The target is an auto-transporter adhesin head GIN domain-containing protein from unclassified Gemmatimonadota.

Target sequence: MESEMKRQFRGAAFAAAPFLIGSAAHAQWSTPYSAPRNAVVDATGANKLEVEAAAGSLRVEGKPGLRQVQVTGTARSSSQQILNRIKLIAERRGDVVFIKADMPDQDWRLDGDNYSAALDLVIEVPQGINADVADGSGDTKIMNVGSLDATDSRLRMSVAM

Starting minibinder: SELAELLEEELEEFEEAAEEAIEELKELLEELIELIREAGEEGELSEEEVEKAIKKVRFFIESEIDEVENMRNNYTAIVKIAINKLQ

The predicted pose of the binder on its target:
């Protein structure tokens, strides 16, 4: 009886899984697959933004009156399976808002197929927050933030307010 | 506002549905692994073929779990932005 219910339940999950999997079209050699990666993190009382970028563009914009960090991202990839594994991590860590582009690594490559993956990010932050950005591969632009901790940053643009 | 409360309730329902879908996918993964191991015990697959098959189904199912989590996180962000604008 419980076996039969597990089979009915598994059948329902399997039916839903093909619907989700059905958007995984045949892989192409460019980045035709894309999907949004959005996040919002409370920034009340936060004084630092840490960003770990990867492949793709990065834009950080300070905004007056904002009490949260808002991330608008676009994941791009050569296949649906790769796209699914491009993740945006966005969380509050004490006084720090942490943003990370989490990209698939070599453990995914079962047969050594080449792949393309990128995460383009636009991050809107409270004006006056200190930004610490680890550079990825791609264009980086930083505007209207407070001060920057430059120890690990390769590219930056700041306007003191 | 009454609309903001409705959106919050809808968000909770969506998050519960996403959690349920993730649990269903995890159960499917365990069942698939079990079937593959049984084929190995019956001699239909070599030990190497069992390991390769398990690795493939695990990666496939974990990719689908990731997509459900991504859809939940994206929807949550959109709804929270909308609620904030109503206040």
């Amino acid at each position: 009886m419980e076996s039969e219910m597990k089979r009915q339940f598994r059948g329902a999950a399997f039916a839903a899984a093909p619907f989700l999997i059905g958007s995984a079209a045949h892989a192409q050699w460019s980045t035709p697959y894309s999907a949004p990666r959005n996040a919002v993190v409370d920034a009340t009382g936060a004084n630092k933004l840490e960003v770990e970028a990867a492949a793709g563009s990065l834009r950080v914009e300070g905004k007056p009156g904002l009490r949260q960090v808002q991330v608008t991202g676009t994941a791009r990839s050569s296949s649906q399976q790769i796209l699914n594994r491009i993740k945006l991590i966005a969380e509050r860590r004490g006084d720090v808002v942490f943003i990370k582009a989490d990209m698939p690594d070599q453990d995914w490559r079962l047969d050594g197929d080449n792949y393309s993956a990128a995460l383009d990010l636009v991050i809107e932050v409270p004006q006056g927050i200190n930004a610490d950005v680890a550079d990825g591969s791609g264009d980086t632009k930083i505007m209207n933030v407070g001060s920057l901790d430059a120890t690990d940053s390769r590219l930056r643009m700041s306007v003191a307010m | 506002s009454e609309l903001a409360e409705l959106l919050e309730e809808e968000l909770e329902e969506f998050e519960e549905a996403a959690e349920e879908a993730i649990e269903e996918l995890k159960e499917l993964l365990e069942e698939l692994i079990e079937l593959i191991r049984e084929a190995g015990e019956e001699g239909e697959l070599s030990e190497e073929e069992v390991e390769k098959a398990i690795k493939k189904v695990r990666f496939f199912i974990e990719s689908e779990i990731d997509e459900v989590e991504n859809m939940r996180n994206n929807y949550t962000a959109i709804v929270k932005i909308a609620i904030n604008k109503l206040q």

All structures and effects on binding are computed estimates, and none has been tested experimentally.

## Step 1

Binder K55 touches target L110, D66 forms salt bridges with target R85 and K87, and A77 rests against target N38 and A39. What does K55->Y/D66->A/A77->V do?

Prediction: The modelled interaction gets weaker, and the starting design stays. No reliable pose emerges. Losing the acid that pairs with two basic residues is a plausible cause, though no mutation is isolated.

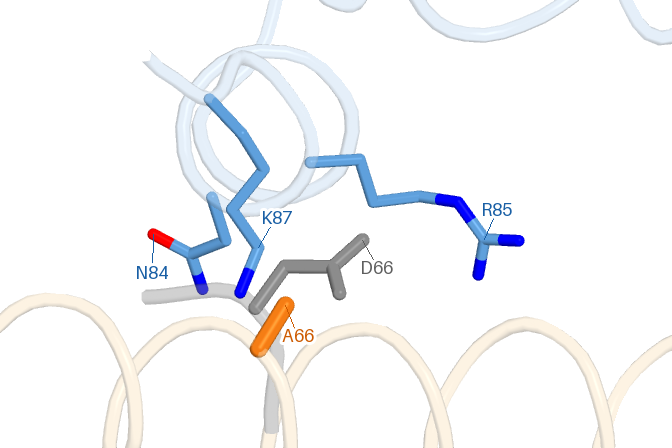
D66->A beside target N84, R85 and K87, with the old side chain gray, the new one orange and target residues blue. In every panel, a dashed line is a polar contact in that particular model; only those that persist from model to model count as bonds in the text.

## Step 2

Binder I81, late in helix 2, contacts target V40. How does I81->L fare?

Prediction: The modelled interaction strengthens, making this the running best. L81 reaches target Q70 as well as V40, so leucine's shape may fit better. As the pose shifts, binder N84 gains a hydrogen bond to target Q68, and binder E69 loses its salt bridge to target K87.

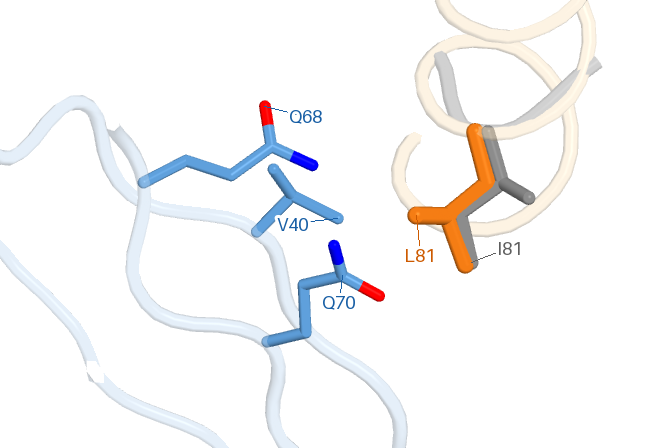
I81->L near target V40, Q68 and Q70, with the old binder overlaid on the new pose.

## Step 3

Binder N84 hydrogen-bonds to target Q68. What follows from N84->S?

Prediction: Modelled binding is about the same, and the mutation is not kept. Serine only grazes target Q68 in a shifted pose, suggesting that the bond is dispensable.

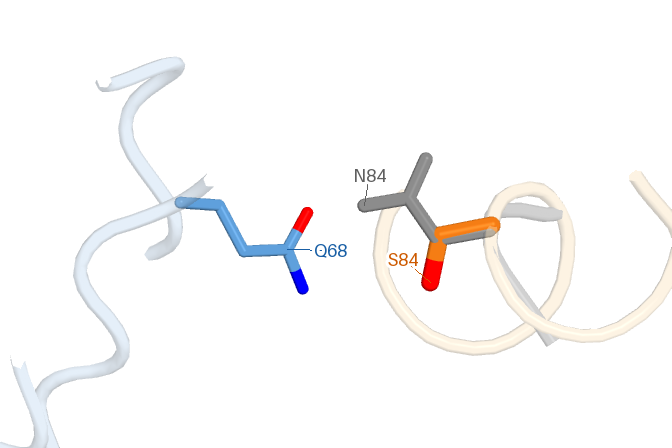
Binder N84->S beside target Q68.

## Step 4

Binder E31, in helix 1, has no steady target contact. Does the charge reversal E31->R matter?

Prediction: It weakens the modelled interaction and is dropped. Arginine also finds no steady partner, while a pose shift restores binder E69's salt bridge to target K87. These contacts do not explain the loss.

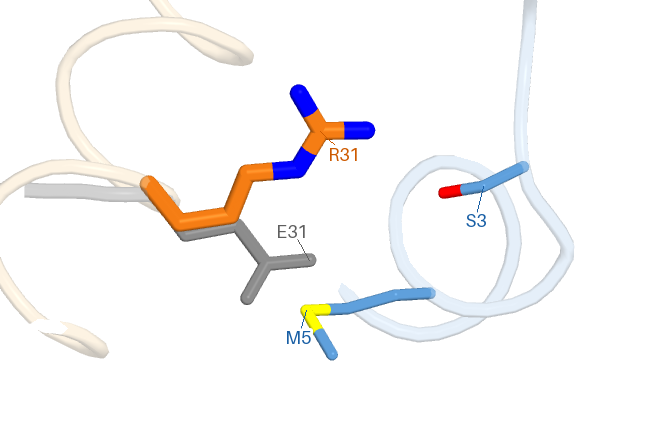
E31->R with target S3 and M5.

## Step 5

Binder I33 lacks steady target contact, I78 grazes target N38, and L81 meets target V40 and Q70. What about I33->K/I78->V/L81->I?

Prediction: The modelled interaction gets weaker, so the running best stands. K33 and V78 gain no contacts, and I81 loses target Q70 as the pose moves. Reversing step 2 probably contributes.

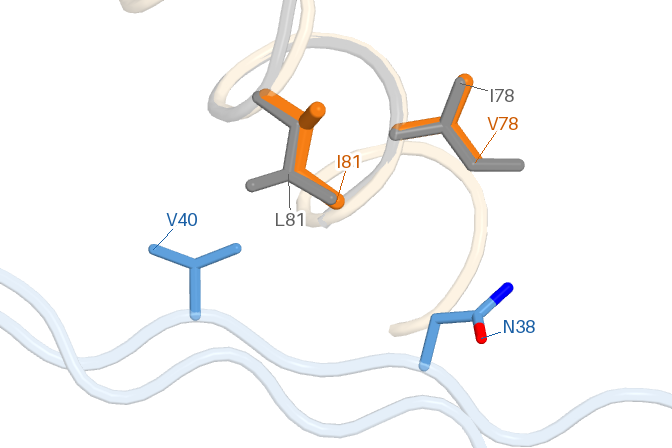
L81->I/I78->V beside target N38 and V40.

## Step 6

Binder N70 lies against target R37 and hydrogen-bonds to target N84's backbone, while binder E16 and E24 have no steady target partners. What does E16->D/E24->D/N70->A do?

Prediction: A far weaker modelled interaction rules this set out. The pose shifts, and A70 still touches target R37 but loses the backbone bond. That bond may be an anchor, although the other mutations could share responsibility.

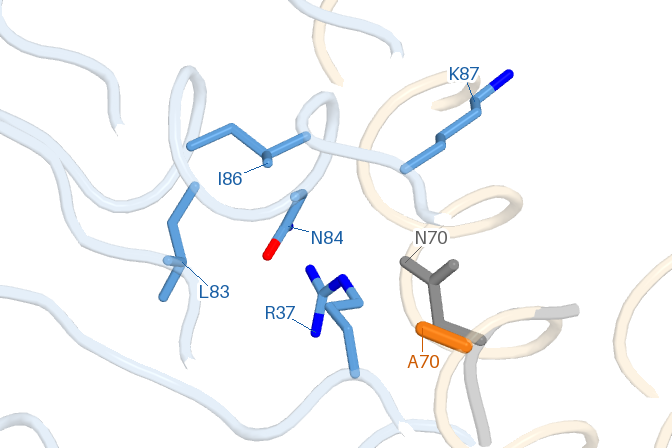
N70->A among target R37, L83, N84, I86 and K87.

## Step 7

Binder L81 contacts target V40 and Q70, whereas binder M71 and I83 lack steady target contacts. How does M71->S/L81->M/I83->V compare?

Prediction: Little changes in modelled strength, and the running best stays. Of the three new residues, only M81 touches the target, at V40. Like leucine, methionine is hydrophobic and unbranched near the backbone, which may matter more than reaching Q70.

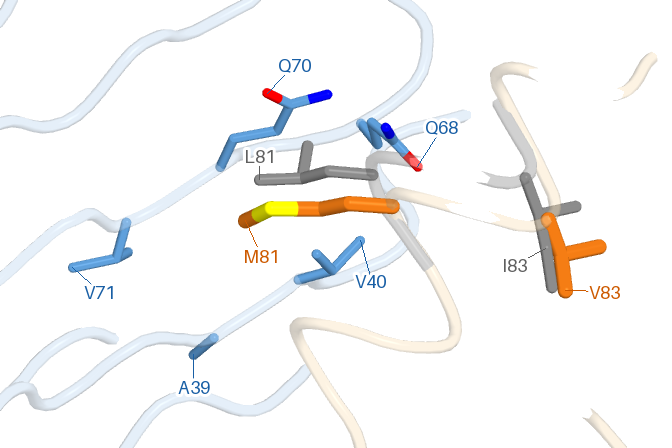
L81->M/I83->V with target A39, V40, Q68, Q70 and V71.

## Step 8

Binder L81 sits against target V40 and Q70, binder N84 bonds to target Q68, and E16 has no steady target contact. What follows from E16->K/L81->R/N84->D?

Prediction: The modelled interaction becomes much weaker, and the set is discarded. With no dependable pose, the cause is uncertain, but charged arginine probably suits hydrophobic target V40 poorly.

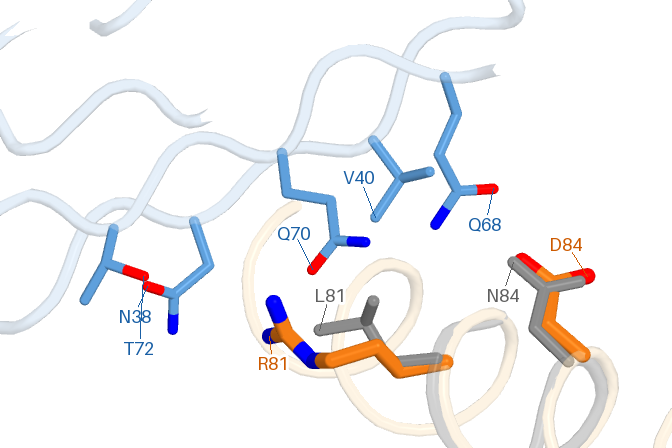
Binder L81->R/N84->D overlaid on the earlier pose, with target N38, V40, Q68, Q70 and T72.

## Step 9

Binder F59 nestles against target Q81, W108 and L110, S63 hydrogen-bonds to target N84, and L28 lacks steady target contact. What does L28->D/F59->D/S63->L do?

Prediction: Modelled binding weakens sharply, leaving the running best in place. The binder cannot be placed reliably. Replacing an aromatic ring with an acid beside hydrophobic residues is a likely cost, though leucine's bulk at 63 or a fold disturbed by D28 could also contribute.

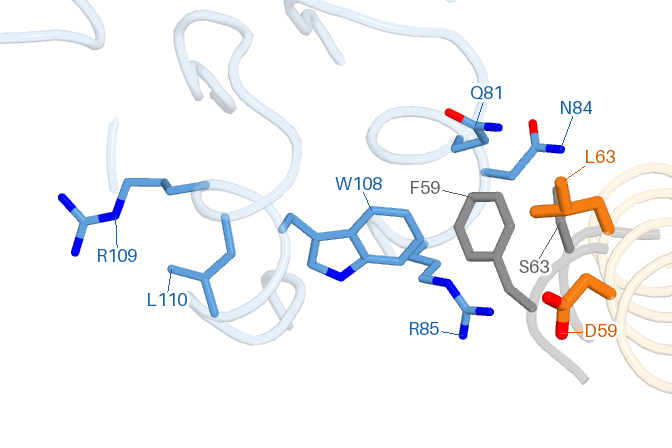
S63->L/F59->D with target Q81, N84, R85, W108, R109 and L110.

## Step 10

Binder L32 in helix 1, E44 in the loop and Y75 in helix 2 all lack steady target contacts. Does L32->I/E44->I/Y75->F matter?

Prediction: The modelled interaction gets stronger, and all three carry forward. None gains a steady contact, but the pose shifts, and binder N74 trades its side-chain bond with target N38 for one to target P36's backbone. The benefit may be indirect, and no single mutation can be credited.

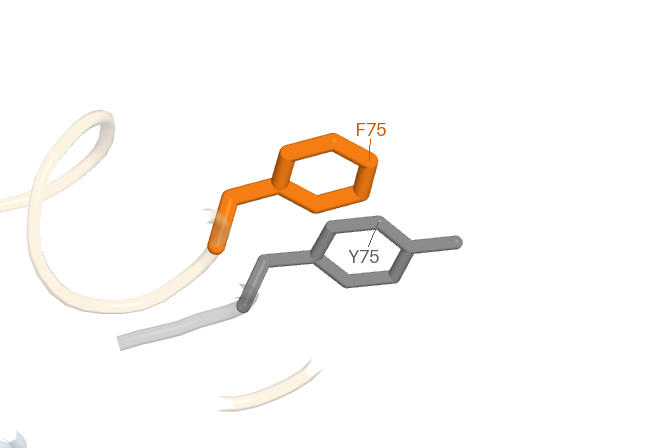
Y75->F, with no target residue close enough to draw.

## Step 11

Binder S63 hydrogen-bonds to target N84, E67 leans on that same residue, and E31 has no steady target partner. How does E31->R/S63->A/E67->N fare?

Prediction: The result is a weaker modelled interaction, and the set is dropped. A63 touches target R85 but loses its bonds to target N84, which N67 still contacts. The lost bonds may matter, as may E31->R, which is unfavorable alone in step 4.

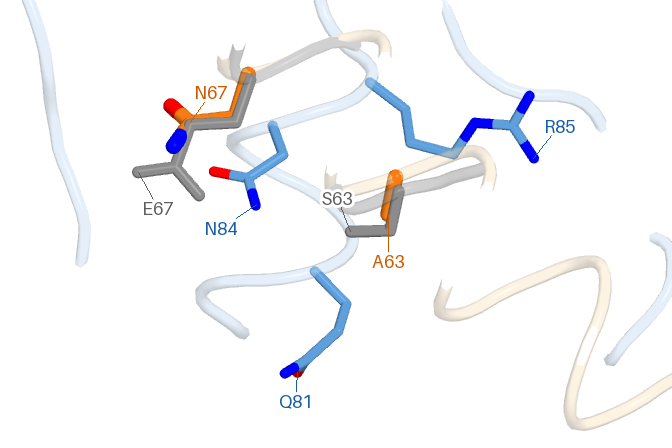
S63->A/E67->N beside target Q81, N84 and R85.

## Step 12

Binder I78 now touches target F19, while binder A4 and R58 have no steady target contacts. What about A4->I/R58->E/I78->S?

Prediction: A stronger modelled interaction makes this the running best. None of the new residues touches the target steadily, so the contacts leave the gain unexplained.

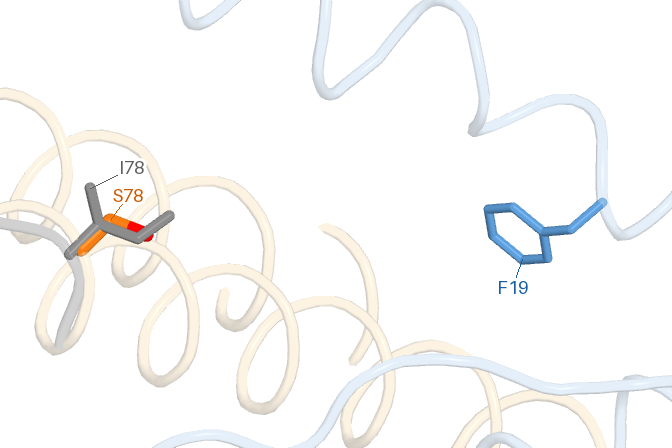
I78->S beside target F19.

## Step 13

Binder E67 rests against target N84. What does E67->N do alone?

Prediction: Modelled strength holds about level, and E67 stays. Asparagine keeps the contact despite a pose shift, suggesting that this position needs no negative charge.

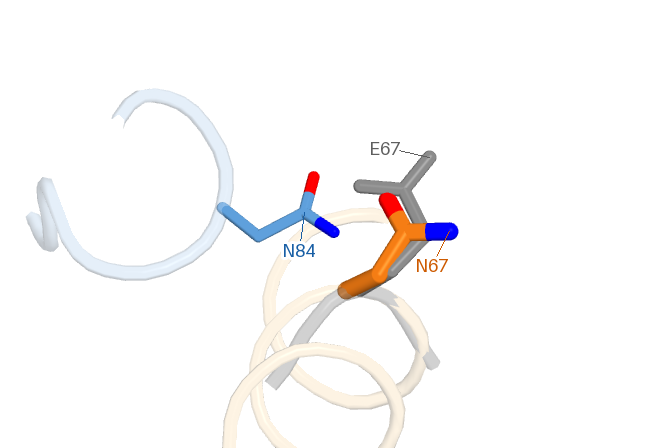
E67->N beside target N84.

## Step 14

Binder D66 pairs with target R85 and K87, E13 grazes target E2 and M5, and L6 lacks steady target contact. What follows from L6->Y/E13->Y/D66->W?

Prediction: The modelled interaction is far weaker, so none is kept. In a shifted pose, Y6 brushes target K6, Y13 meets target R10, and W66 lies against target N84, R85 and K87. Together with step 1, this suggests that the site favors an acid, though neither step isolates D66.

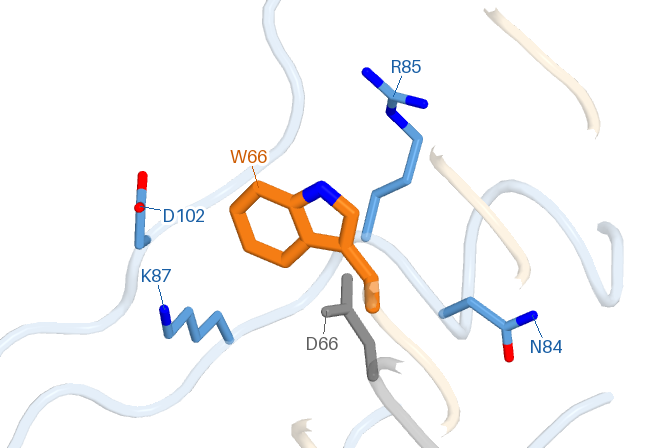
D66->W among target N84, R85, K87 and D102.

## Step 15

Binder F14 contacts target F9, A77 fits against target N38 and A39, and E16 has no steady target partner. How does F14->A/E16->D/A77->L compare?

Prediction: It greatly weakens the modelled interaction and is set aside. A14 loses target F9, L77 meets target N38 and V40, and binder N74 loses its bonds to the backbone of target P36 and N38. Leucine may wedge the helix away, and the missing aromatic contact may add to the cost.

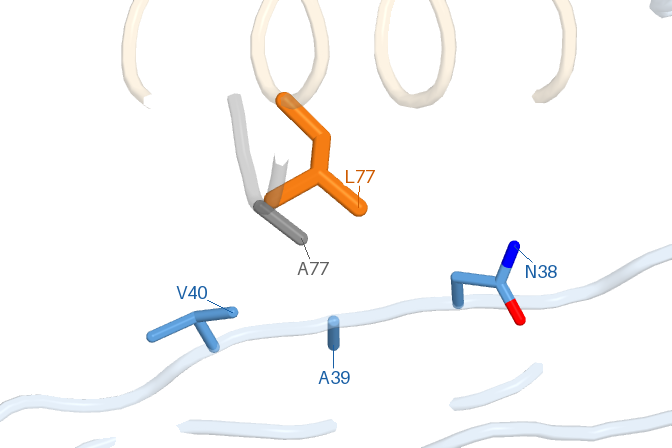
A77->L beside target N38, A39 and V40.

## Step 16

Binder S63 hydrogen-bonds to target Q81 and N84, binder N84 now grazes target Q68, and E31 lacks steady target contact. What does E31->R/S63->A/N84->S do?

Prediction: The modelled interaction is essentially unchanged, and the running best stands. A63 keeps a backbone bond to target N84 and touches target R85. Binder S84 bonds to target Q68, while L81 loses its packing. Serine at 63 seems replaceable here, though opposing effects may cancel.

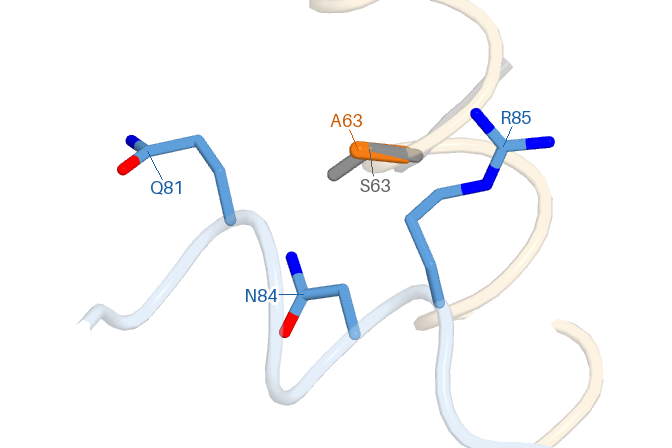
S63->A with target Q81, N84 and R85.

## What the target wants

The overall best comes from step 12 and carries A4->I/L32->I/E44->I/R58->E/Y75->F/I78->S/I81->L. Its modelled interaction is far stronger than the starting design's.

Final sequence: SELIELLEEELEEFEEAAEEAIEELKELLEEIIELIREAGEEGILSEEEVEKAIKKVEFFIESEIDEVENMRNNFTASVKLAINKLQ

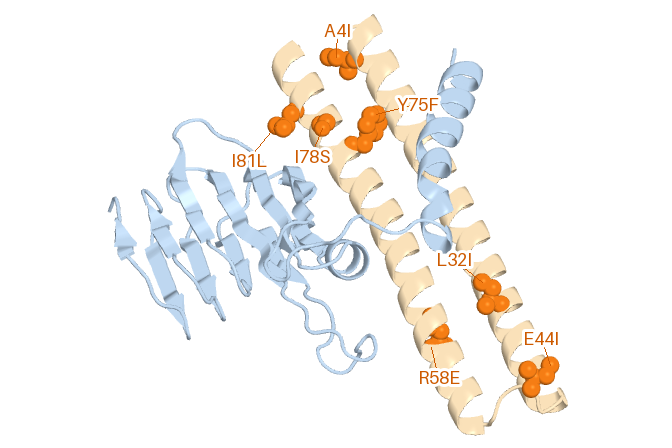
The final complex, with the target pale blue, the binder pale orange and mutated side chains as orange spheres.

The predictions favor an interface carried mainly by binder helix 2. Aromatic F59 meets target W108 and L110, acidic E62 and D66 pair with target R85, and D66 also pairs with target K87. Binder N70 and N74 supply amides that bond to the target backbone. Small residues appear to suit binder positions 63 and 77, and leucine or methionine suits 81. From helix 1, F14 meets target F9 and E20 pairs with target R10.

The predictions disfavor removing the acid at 66 or the amide at 70, adding charge at 59 or 81, and enlarging 77, although each warning rests on combined mutations. They also favor exploring positions without steady target contacts, since modelled binding can improve even when the new side chains gain none.